# Reading a nanobody interface on ribosome-binding factor A

The surface this nanobody covers on ribosome-binding factor A from Bacteroidota has three main parts: an N-terminal helix, an exposed strand edge and a C-terminal helix with its flanking loops. No binding measurements enter this account, and every structure and outcome is a prediction.

Target sequence: MESRRQQKVASLLKDSMATYFMKKHGDFLGNRVLVSILSVSVTPDMGFARFYVSFLPDKEKQAMVDALNANVRKIRADIAKDLRHALRVIPVIEFYLDDSIAHASHMEELFKKLREEGEL

Starting nanobody: DVQLVESGGGLVQAGGSLGLSCAASGTISNIGNVGWYRQAPGKQREMVATSISGYPPEYADSAKGRFTISRDNAKNTVYLQMNSLKPEDTAVYYCNYVILKSPGVLLWYWGQGTQVTVSS

Predicted structure:
């Protein structure tokens, strides 16, 4: 069970990462990919932050998570700038695929809706 | 940030009924979908019911005809009515909101879960 501090740090990181993806999405993943942040977990020692993510289309999902992990030092540095007033030290960032939840047919329906609405 | 609080769980006899609710608070905009998931001991979290605005609700095969998702957007509350409950419905039930944070970026939010136990 995560402490309240772990939960608060996870929430800050989640929001900052979402903003980062908005600004830098084309730099890493291109403009055709819907990225989901399903959860963020912070280790008890605050050393690591683990981001559980999924992608649609998911054909290249492993390559995309590998690209994120190949750039974590840059991402962490940019996140640290965004959060400098809220967190003194940013945990080391790791990305993991979550294949268990985001593969349901309803997420394909949501993807189609968002594509038709121009929200990709 | 979005905070979700589930309520309504408990112990119920097989064949009985239980209503779950999920109150959402915080900055809530651009809802992609809402849903209920469950996780039994030793199993992966699975979708039970989901609602995308403008689309019919979707249900897992195990829930069809017995469970009903509904939502009150004015109160930011999502409901799951569970009828004809079976022991295999025993699980922790989680409320889920999926928010379109920006084009191409979805954030998933989870409540803490509420235990549902169905006895024979």
């Amino acid at each position: 069970m995560e402490s309240r501090r772990q939960q608060k740090v996870a929430s800050l990181l989640k929001d900052s990462m979402a903003t980062y993806f908005m600004k830098k999405h084309g730099d890493f993943l291109g403009n055709r990919v819907l990225v989901s942040i399903l959860s963020v977990s912070v280790t008890p020692d605050m050393g690591f932050a683990r981001f559980y993510v999924s992608f649609l289309p998911d054909k290249e999902k492993q390559a995309m998570v590998d690209a994120l992990n190949a750039n974590v030092r840059k991402i962490r540095a940019d996140i640290a700038k965004d959060l400098r007033h809220a967190l003194r030290v940013i945990p080391v960032i790791e990305f993991y695929l979550d294949d268990s939840i985001a593969h349901a047919s309803h997420m394909e329906e949501l993807f189609k809706k968002l594509r038709e609405e121009g929200e990709l | 940030d979005v905070q979700l609080v589930e309520s309504g769980g408990g112990l119920v006899q097989a064949g009985g009924s239980l209503g779950l609710s999920c109150a959402a608070s915080g900055t809530i905009s651009n809802i992609g979908n809402v849903g209920w998931y469950r996780q039994a001991p030793g199993k992966q979290r699975e979708m039970v019911a989901t609602s995308i605005s403008g689309y019919p609700p979707e249900y897992a095969d195990s829930a069809k005809g017995r469970f009903t998702i509904s939502r009150d957007n004015a109160k930011n509350t999502v409901y799951l009515q569970m009828n004809s409950l079976k022991p295999e419905d025993t699980a922790v039930y989680y409320c889920n909101y999926v928010i379109l944070k920006s084009p191409g970026v979805l954030l998933w939010y989870w409540g803490q879960g509420t235990q549902v136990t169905v006895s024979s």

Numbering is sequential along each chain. Initially, binder CDR3 pairs its backbone with target V35 and I37 and leans against the N-terminal helix, while CDR2 meets the C-terminal helix. Each round tests swaps on the working design, the best so far.

## Round 1: Y55G and I99T

Problem: What happens when CDR2 loses a ring through Y55G and CDR3 gains a hydroxyl through I99T?

Solution: Predicted affinity decreases, and neither swap is kept. Binder Y55 rests against target K113, which glycine cannot reach. Position 99 has no stable contact before or after. The missing ring is a plausible cause, though the pair cannot prove it.

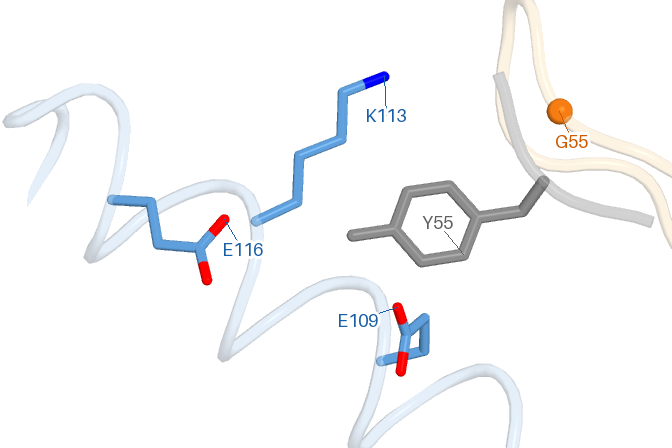
Y55G near target E109, K113 and E116, with the old side chain gray, the new one orange and target residues blue. Only one of the repeated predictions is pictured each time, with dashes for its possible hydrogen bonds; the text goes by what most predictions agree on, which may be fewer bonds.

## Round 2: K101R

Problem: Does exchanging one positive side chain for another, K101R in CDR3, matter?

Solution: Yes, predicted affinity increases, and R101 joins the working design. Lysine only grazes target A18. Arginine packs against it, forms a salt bridge with target D15 and hydrogen-bonds to target T19. Its broad guanidinium group probably serves several partners better than lysine's single amine.

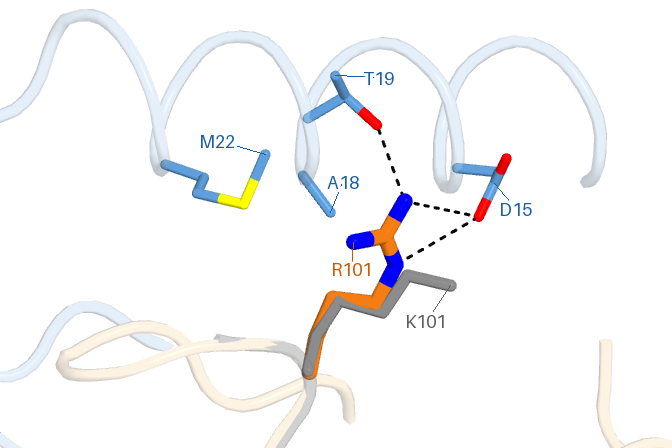
K101R beside target D15, A18, T19 and M22.

## Round 3: G104Q

Problem: How does CDR3 respond to a polar side chain introduced by G104Q?

Solution: The variant scores about level with the working design, so glycine stays. Both residues make a backbone hydrogen bond with target V35. Glutamine gives up another with target E119, but touches target H25 and bonds to the backbone of target N31. Gains and losses appear to cancel.

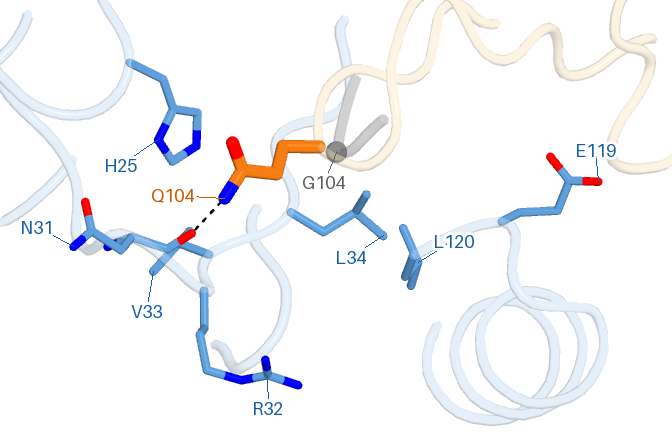
G104Q among target H25, N31, L34 and E119.

## Round 4: T50Y and Y109Q

Problem: What follows from combining T50Y in CDR2 with Y109Q in CDR3?

Solution: Predicted affinity decreases sharply, and both are discarded. Binder T50 sits against target H106, while binder Y109 only brushes target K14. The variant has no reliable pose to inspect. Tyrosine may crowd the threonine's space, but either swap could be responsible.

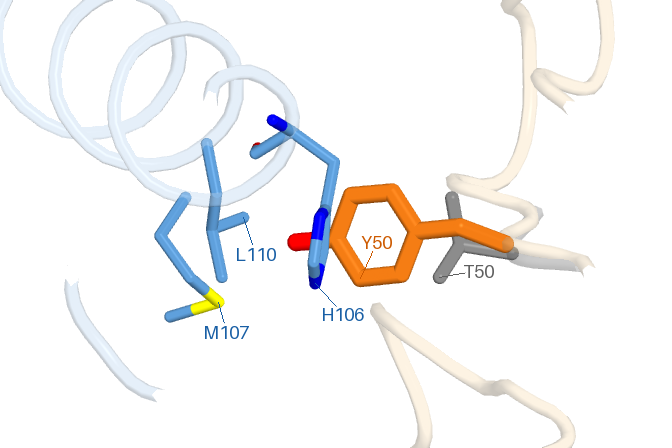
T50Y overlaid on the earlier pose, near target H106, M107 and L110.

## Round 5: L100F, R101I and L106P

Problem: How does CDR3 fare with L100F, R101I and L106P together?

Solution: It scores far below the working design, which stands. The model cannot place this variant confidently. Beforehand, binder L100 touches target L114 and E119, R101 makes its polar bonds, and binder L106 pairs with target V35 and I37. Isoleucine cannot form a salt bridge and proline lacks the backbone NH used in strand pairing, so there are several suspects.

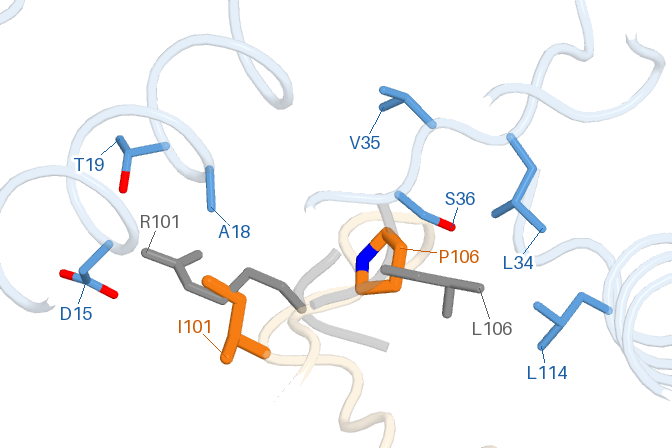
L106P and R101I overlaid on the earlier pose, with target D15, T19, V35 and S36.

## Round 6: R101G

Problem: What does removing a CDR3 side chain through R101G do?

Solution: Predicted affinity decreases steeply, so arginine remains. Glycine loses the contacts with target D15, A18 and T19. Neighbouring binder S102 gains a bond to the backbone of target A18, apparently too little compensation. The extra flexibility may also unsettle the loop.

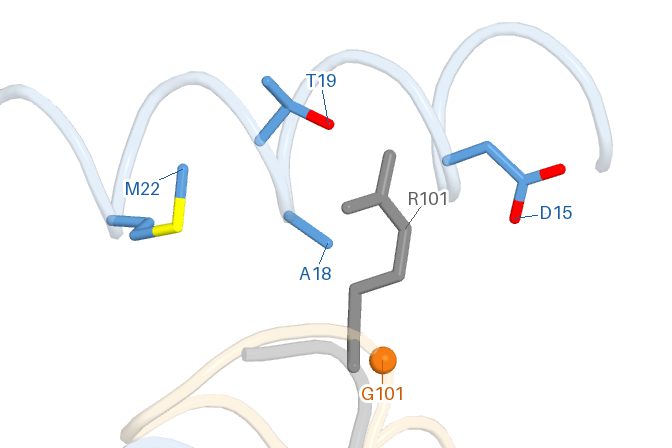
R101G beside target D15, A18 and T19.

## Round 7: Y55L and L106D

Problem: What is the effect of Y55L in CDR2 alongside a new CDR3 charge from L106D?

Solution: The pair scores below the working design and is dropped. Binder L55 loses tyrosine's contact with target K113. Binder D106 preserves the strand pairing and packing on target L34 and S36, and adds a salt bridge to target R115. The cost could lie at position 55 or in putting a charge among hydrophobic neighbours.

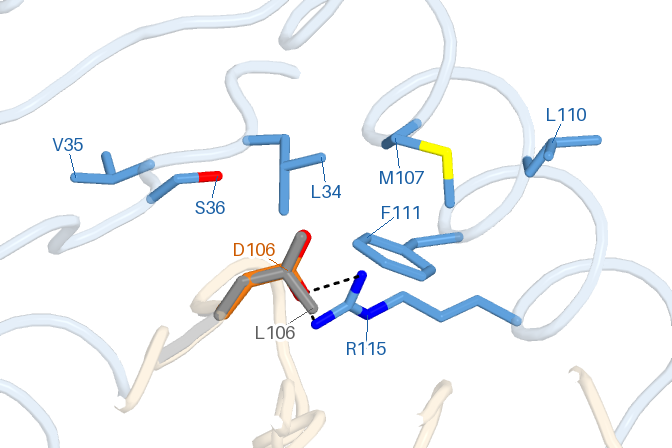
L106D with target L34, V35, S36 and R115.

## Round 8: N33M and I52R

Problem: How do N33M in CDR1 and I52R in CDR2 change the prediction?

Solution: Predicted affinity increases, and both carry forward. Binder N33 barely reaches the C-terminal helix, whereas methionine packs against target H106 and L110. Binder R52 trades isoleucine's packing on target E109 and L110 for a salt bridge with target E117. Binder Y55 now also hydrogen-bonds to that glutamate, and binder E58 pairs with target K113. Packing and charge matching may both help.

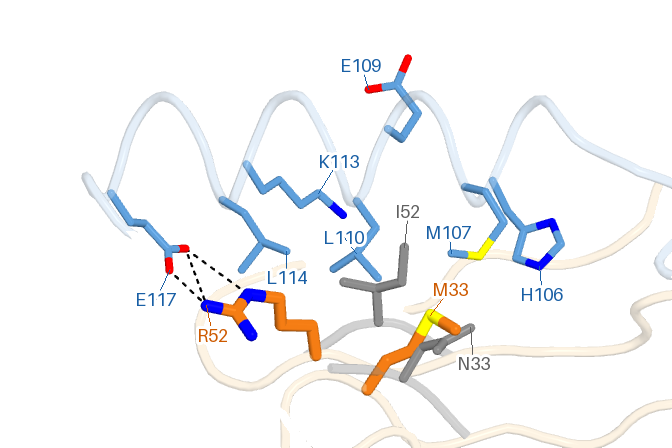
I52R and N33M facing target H106, L110, K113 and E117.

## Round 9: G32L

Problem: What comes of adding a hydrophobic side chain to CDR1 with G32L?

Solution: The variant scores well below the working design, a large loss, and glycine is retained. Glycine hardly touches target L110, while leucine packs on target L110 and L114. Binder V105 and Y109 lose contact with target V35 and K14 respectively, but these changes do not clearly explain so large a drop.

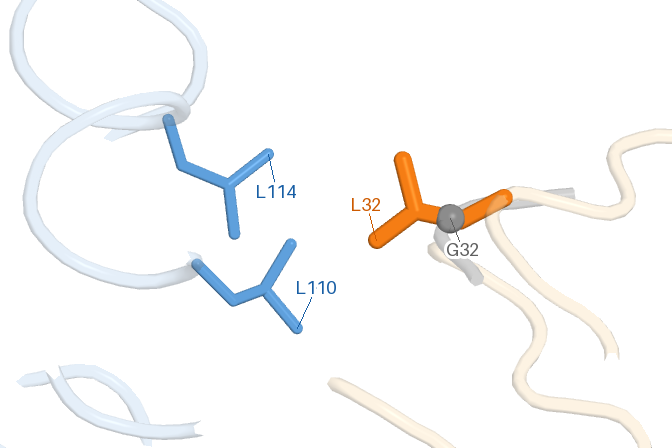
G32L next to target L110 and L114.

## Round 10: S102L, L106F and Y109P

Problem: Where does the CDR3 combination S102L, L106F and Y109P land?

Solution: Predicted affinity decreases greatly, and none is kept. In the working design, binder S102 touches target M22, L106 lies along the target strand, and Y109 meets target K14. No dependable pose emerges for the variant. Added bulk or proline's restricted backbone might distort the loop.

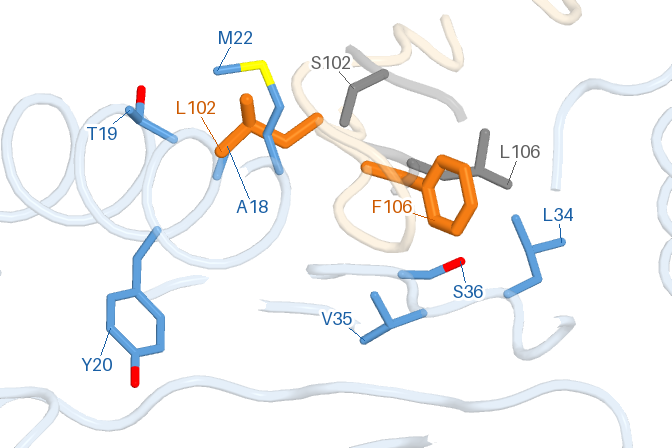
L106F and S102L overlaid on the earlier pose, near target M22, L34 and S36.

## Round 11: G104L

Problem: What does a nonpolar side chain, G104L, do in CDR3?

Solution: It scores below the working design, so G104 stays. Leucine keeps the backbone bond to target V35 and touches target H25, N31 and L120, but loses the bond to target E119. Glutamine lost that too without a net cost, perhaps because it supplied a replacement hydrogen bond that leucine cannot.

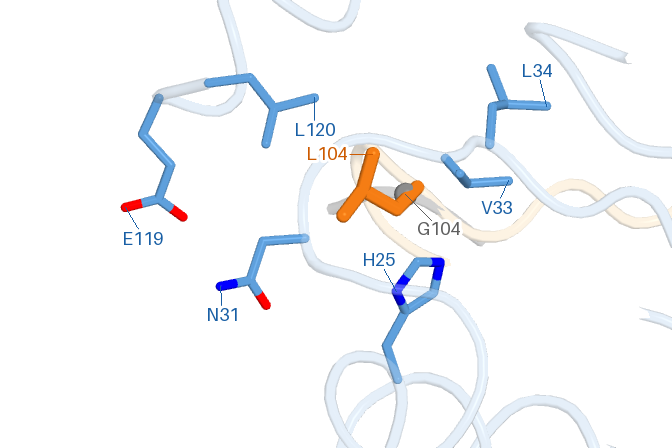
G104L among target H25, N31, E119 and L120.

## Round 12: Y55F

Problem: Does deleting one CDR2 hydroxyl through Y55F make a difference?

Solution: Predicted affinity decreases, and tyrosine is retained. Phenylalanine still packs on target K113 but cannot hydrogen-bond to target E117. The salt bridge between binder E58 and target K113 also disappears. This single swap suggests that the hydroxyl supports a small polar network.

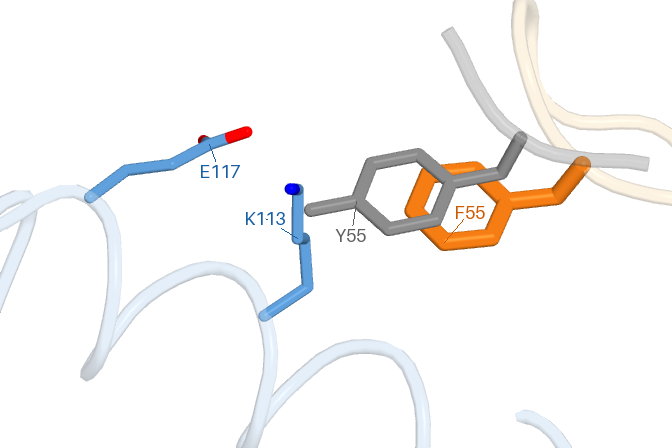
Y55F with target K113 and E117.

## Round 13: S29T and G32L

Problem: How does G32L behave with a CDR1 neighbour, S29T?

Solution: The pair scores far below the working design and is set aside. Binder S29 has no persistent contact, G32 only skims target L110, and the variant's placement is uncertain. The result resembles that of G32L alone, with no sign of rescue by threonine.

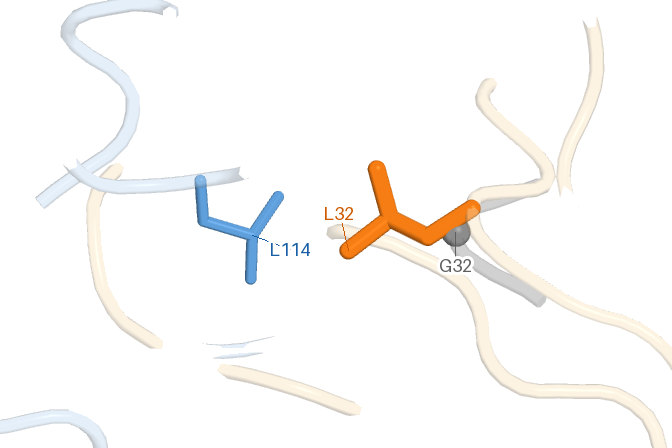
G32L overlaid on the earlier pose, near target L114.

## Round 14: G32L, E58Y and I99T

Problem: What happens when G32L accompanies E58Y in CDR2 and I99T in CDR3?

Solution: Predicted affinity increases, and all three enter the working design. Binder L32 again packs on target L110 and L114. Binder Y58 gives up glutamate's salt bridge with target K113, but removes a like charge near target E109 and packs against that residue and target H106. Binder T99 makes no lasting contact, like isoleucine before it. Leucine's effect seems to depend on its companions, although contacts do not reveal which one matters.

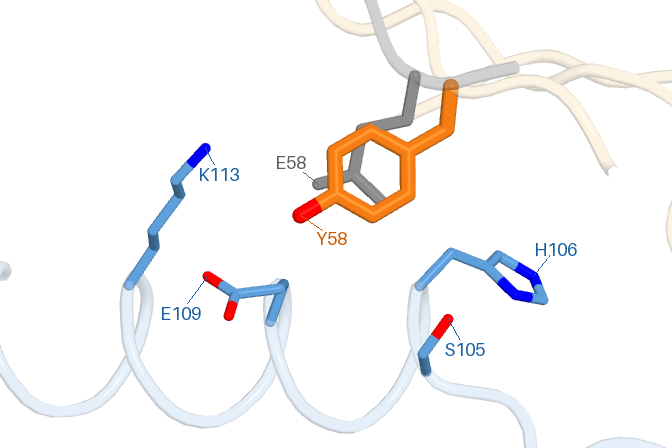
E58Y beside target S105, H106, E109 and K113.

## Round 15: L100G and P103F

Problem: What results from shifting bulk within CDR3 through L100G and P103F?

Solution: The variant scores below the working design and is not adopted. Binder G100 loses leucine's packing on target E119. Binder F103 touches target M22 and H25 in place of proline's partners, target E119 and L120. Both swaps loosen contact with the target's tail, a possible reason for the decline.

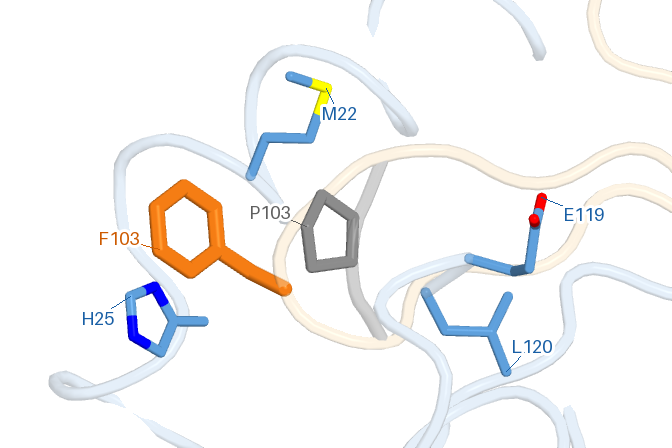
P103F with target M22, H25, E119 and L120.

## Round 16: Y58G and Y109F

Problem: How do Y58G in CDR2 and Y109F in CDR3 affect the design?

Solution: Predicted affinity is essentially unchanged, and the working design stands. Binder G58 loses the packing on target H106 and E109, while F109, like tyrosine, only brushes target K14. The ring at 58 therefore looks dispensable, unless F109 masks its loss.

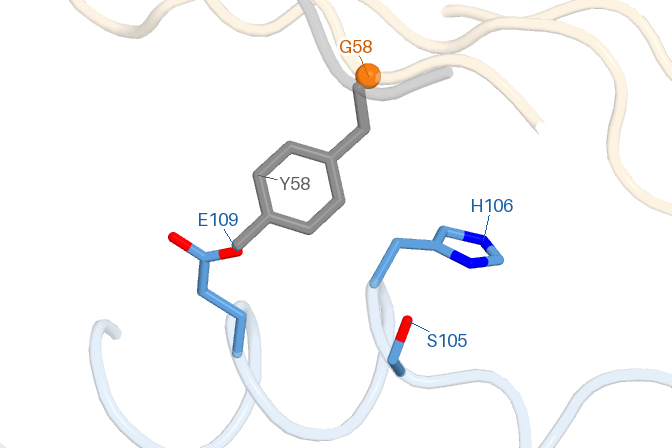
Y58G near target S105, H106 and E109.

## The resulting design

The best design comes from round 14 and carries G32L, N33M, I52R, E58Y, I99T and K101R. It scores far above the start, with a confidently predicted interface.

Final nanobody: DVQLVESGGGLVQAGGSLGLSCAASGTISNILMVGWYRQAPGKQREMVATSRSGYPPYYADSAKGRFTISRDNAKNTVYLQMNSLKPEDTAVYYCNYVTLRSPGVLLWYWGQGTQVTVSS

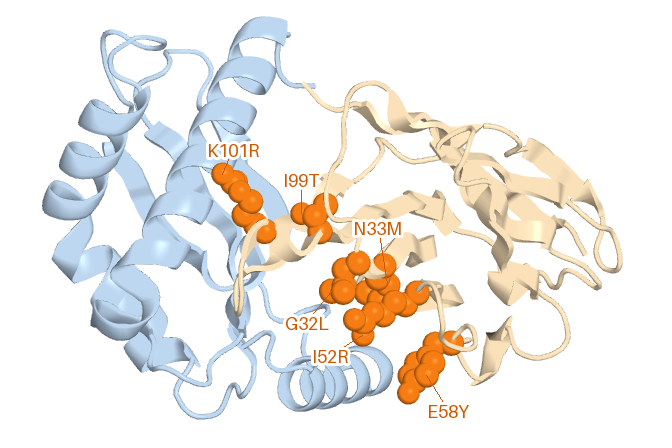
The final complex, with the target pale blue, the binder pale orange and changed side chains as orange spheres.

## What this target wants

The predictions favor a CDR3 whose backbone at G104, L106 and W108 pairs with target V35 and I37. Hydrophobic binder V105, L107 and W108 pack around it, and framework Y37 and W110 cover target I101. Apart from G104 and L106, these positions were not varied.

On the N-terminal helix, arginine is favored at binder 101, reaching target A18 and T19, although its salt bridge to target D15 is absent from the final model. On the C-terminal helix, the predictions favor binder R52 and the hydroxyl of Y55 facing target E117, with binder M33 against target L110. Leucine at binder 32 succeeds only in the company of E58Y and I99T, and position 58 appears to tolerate glycine.

The predictions argue against glycine at binder 101, phenylalanine at 55 and leucine at 104. Bulk at 50, prolines at 106 or 109, and replacing L100 and P103 also warrant caution, though each was tried only in combination.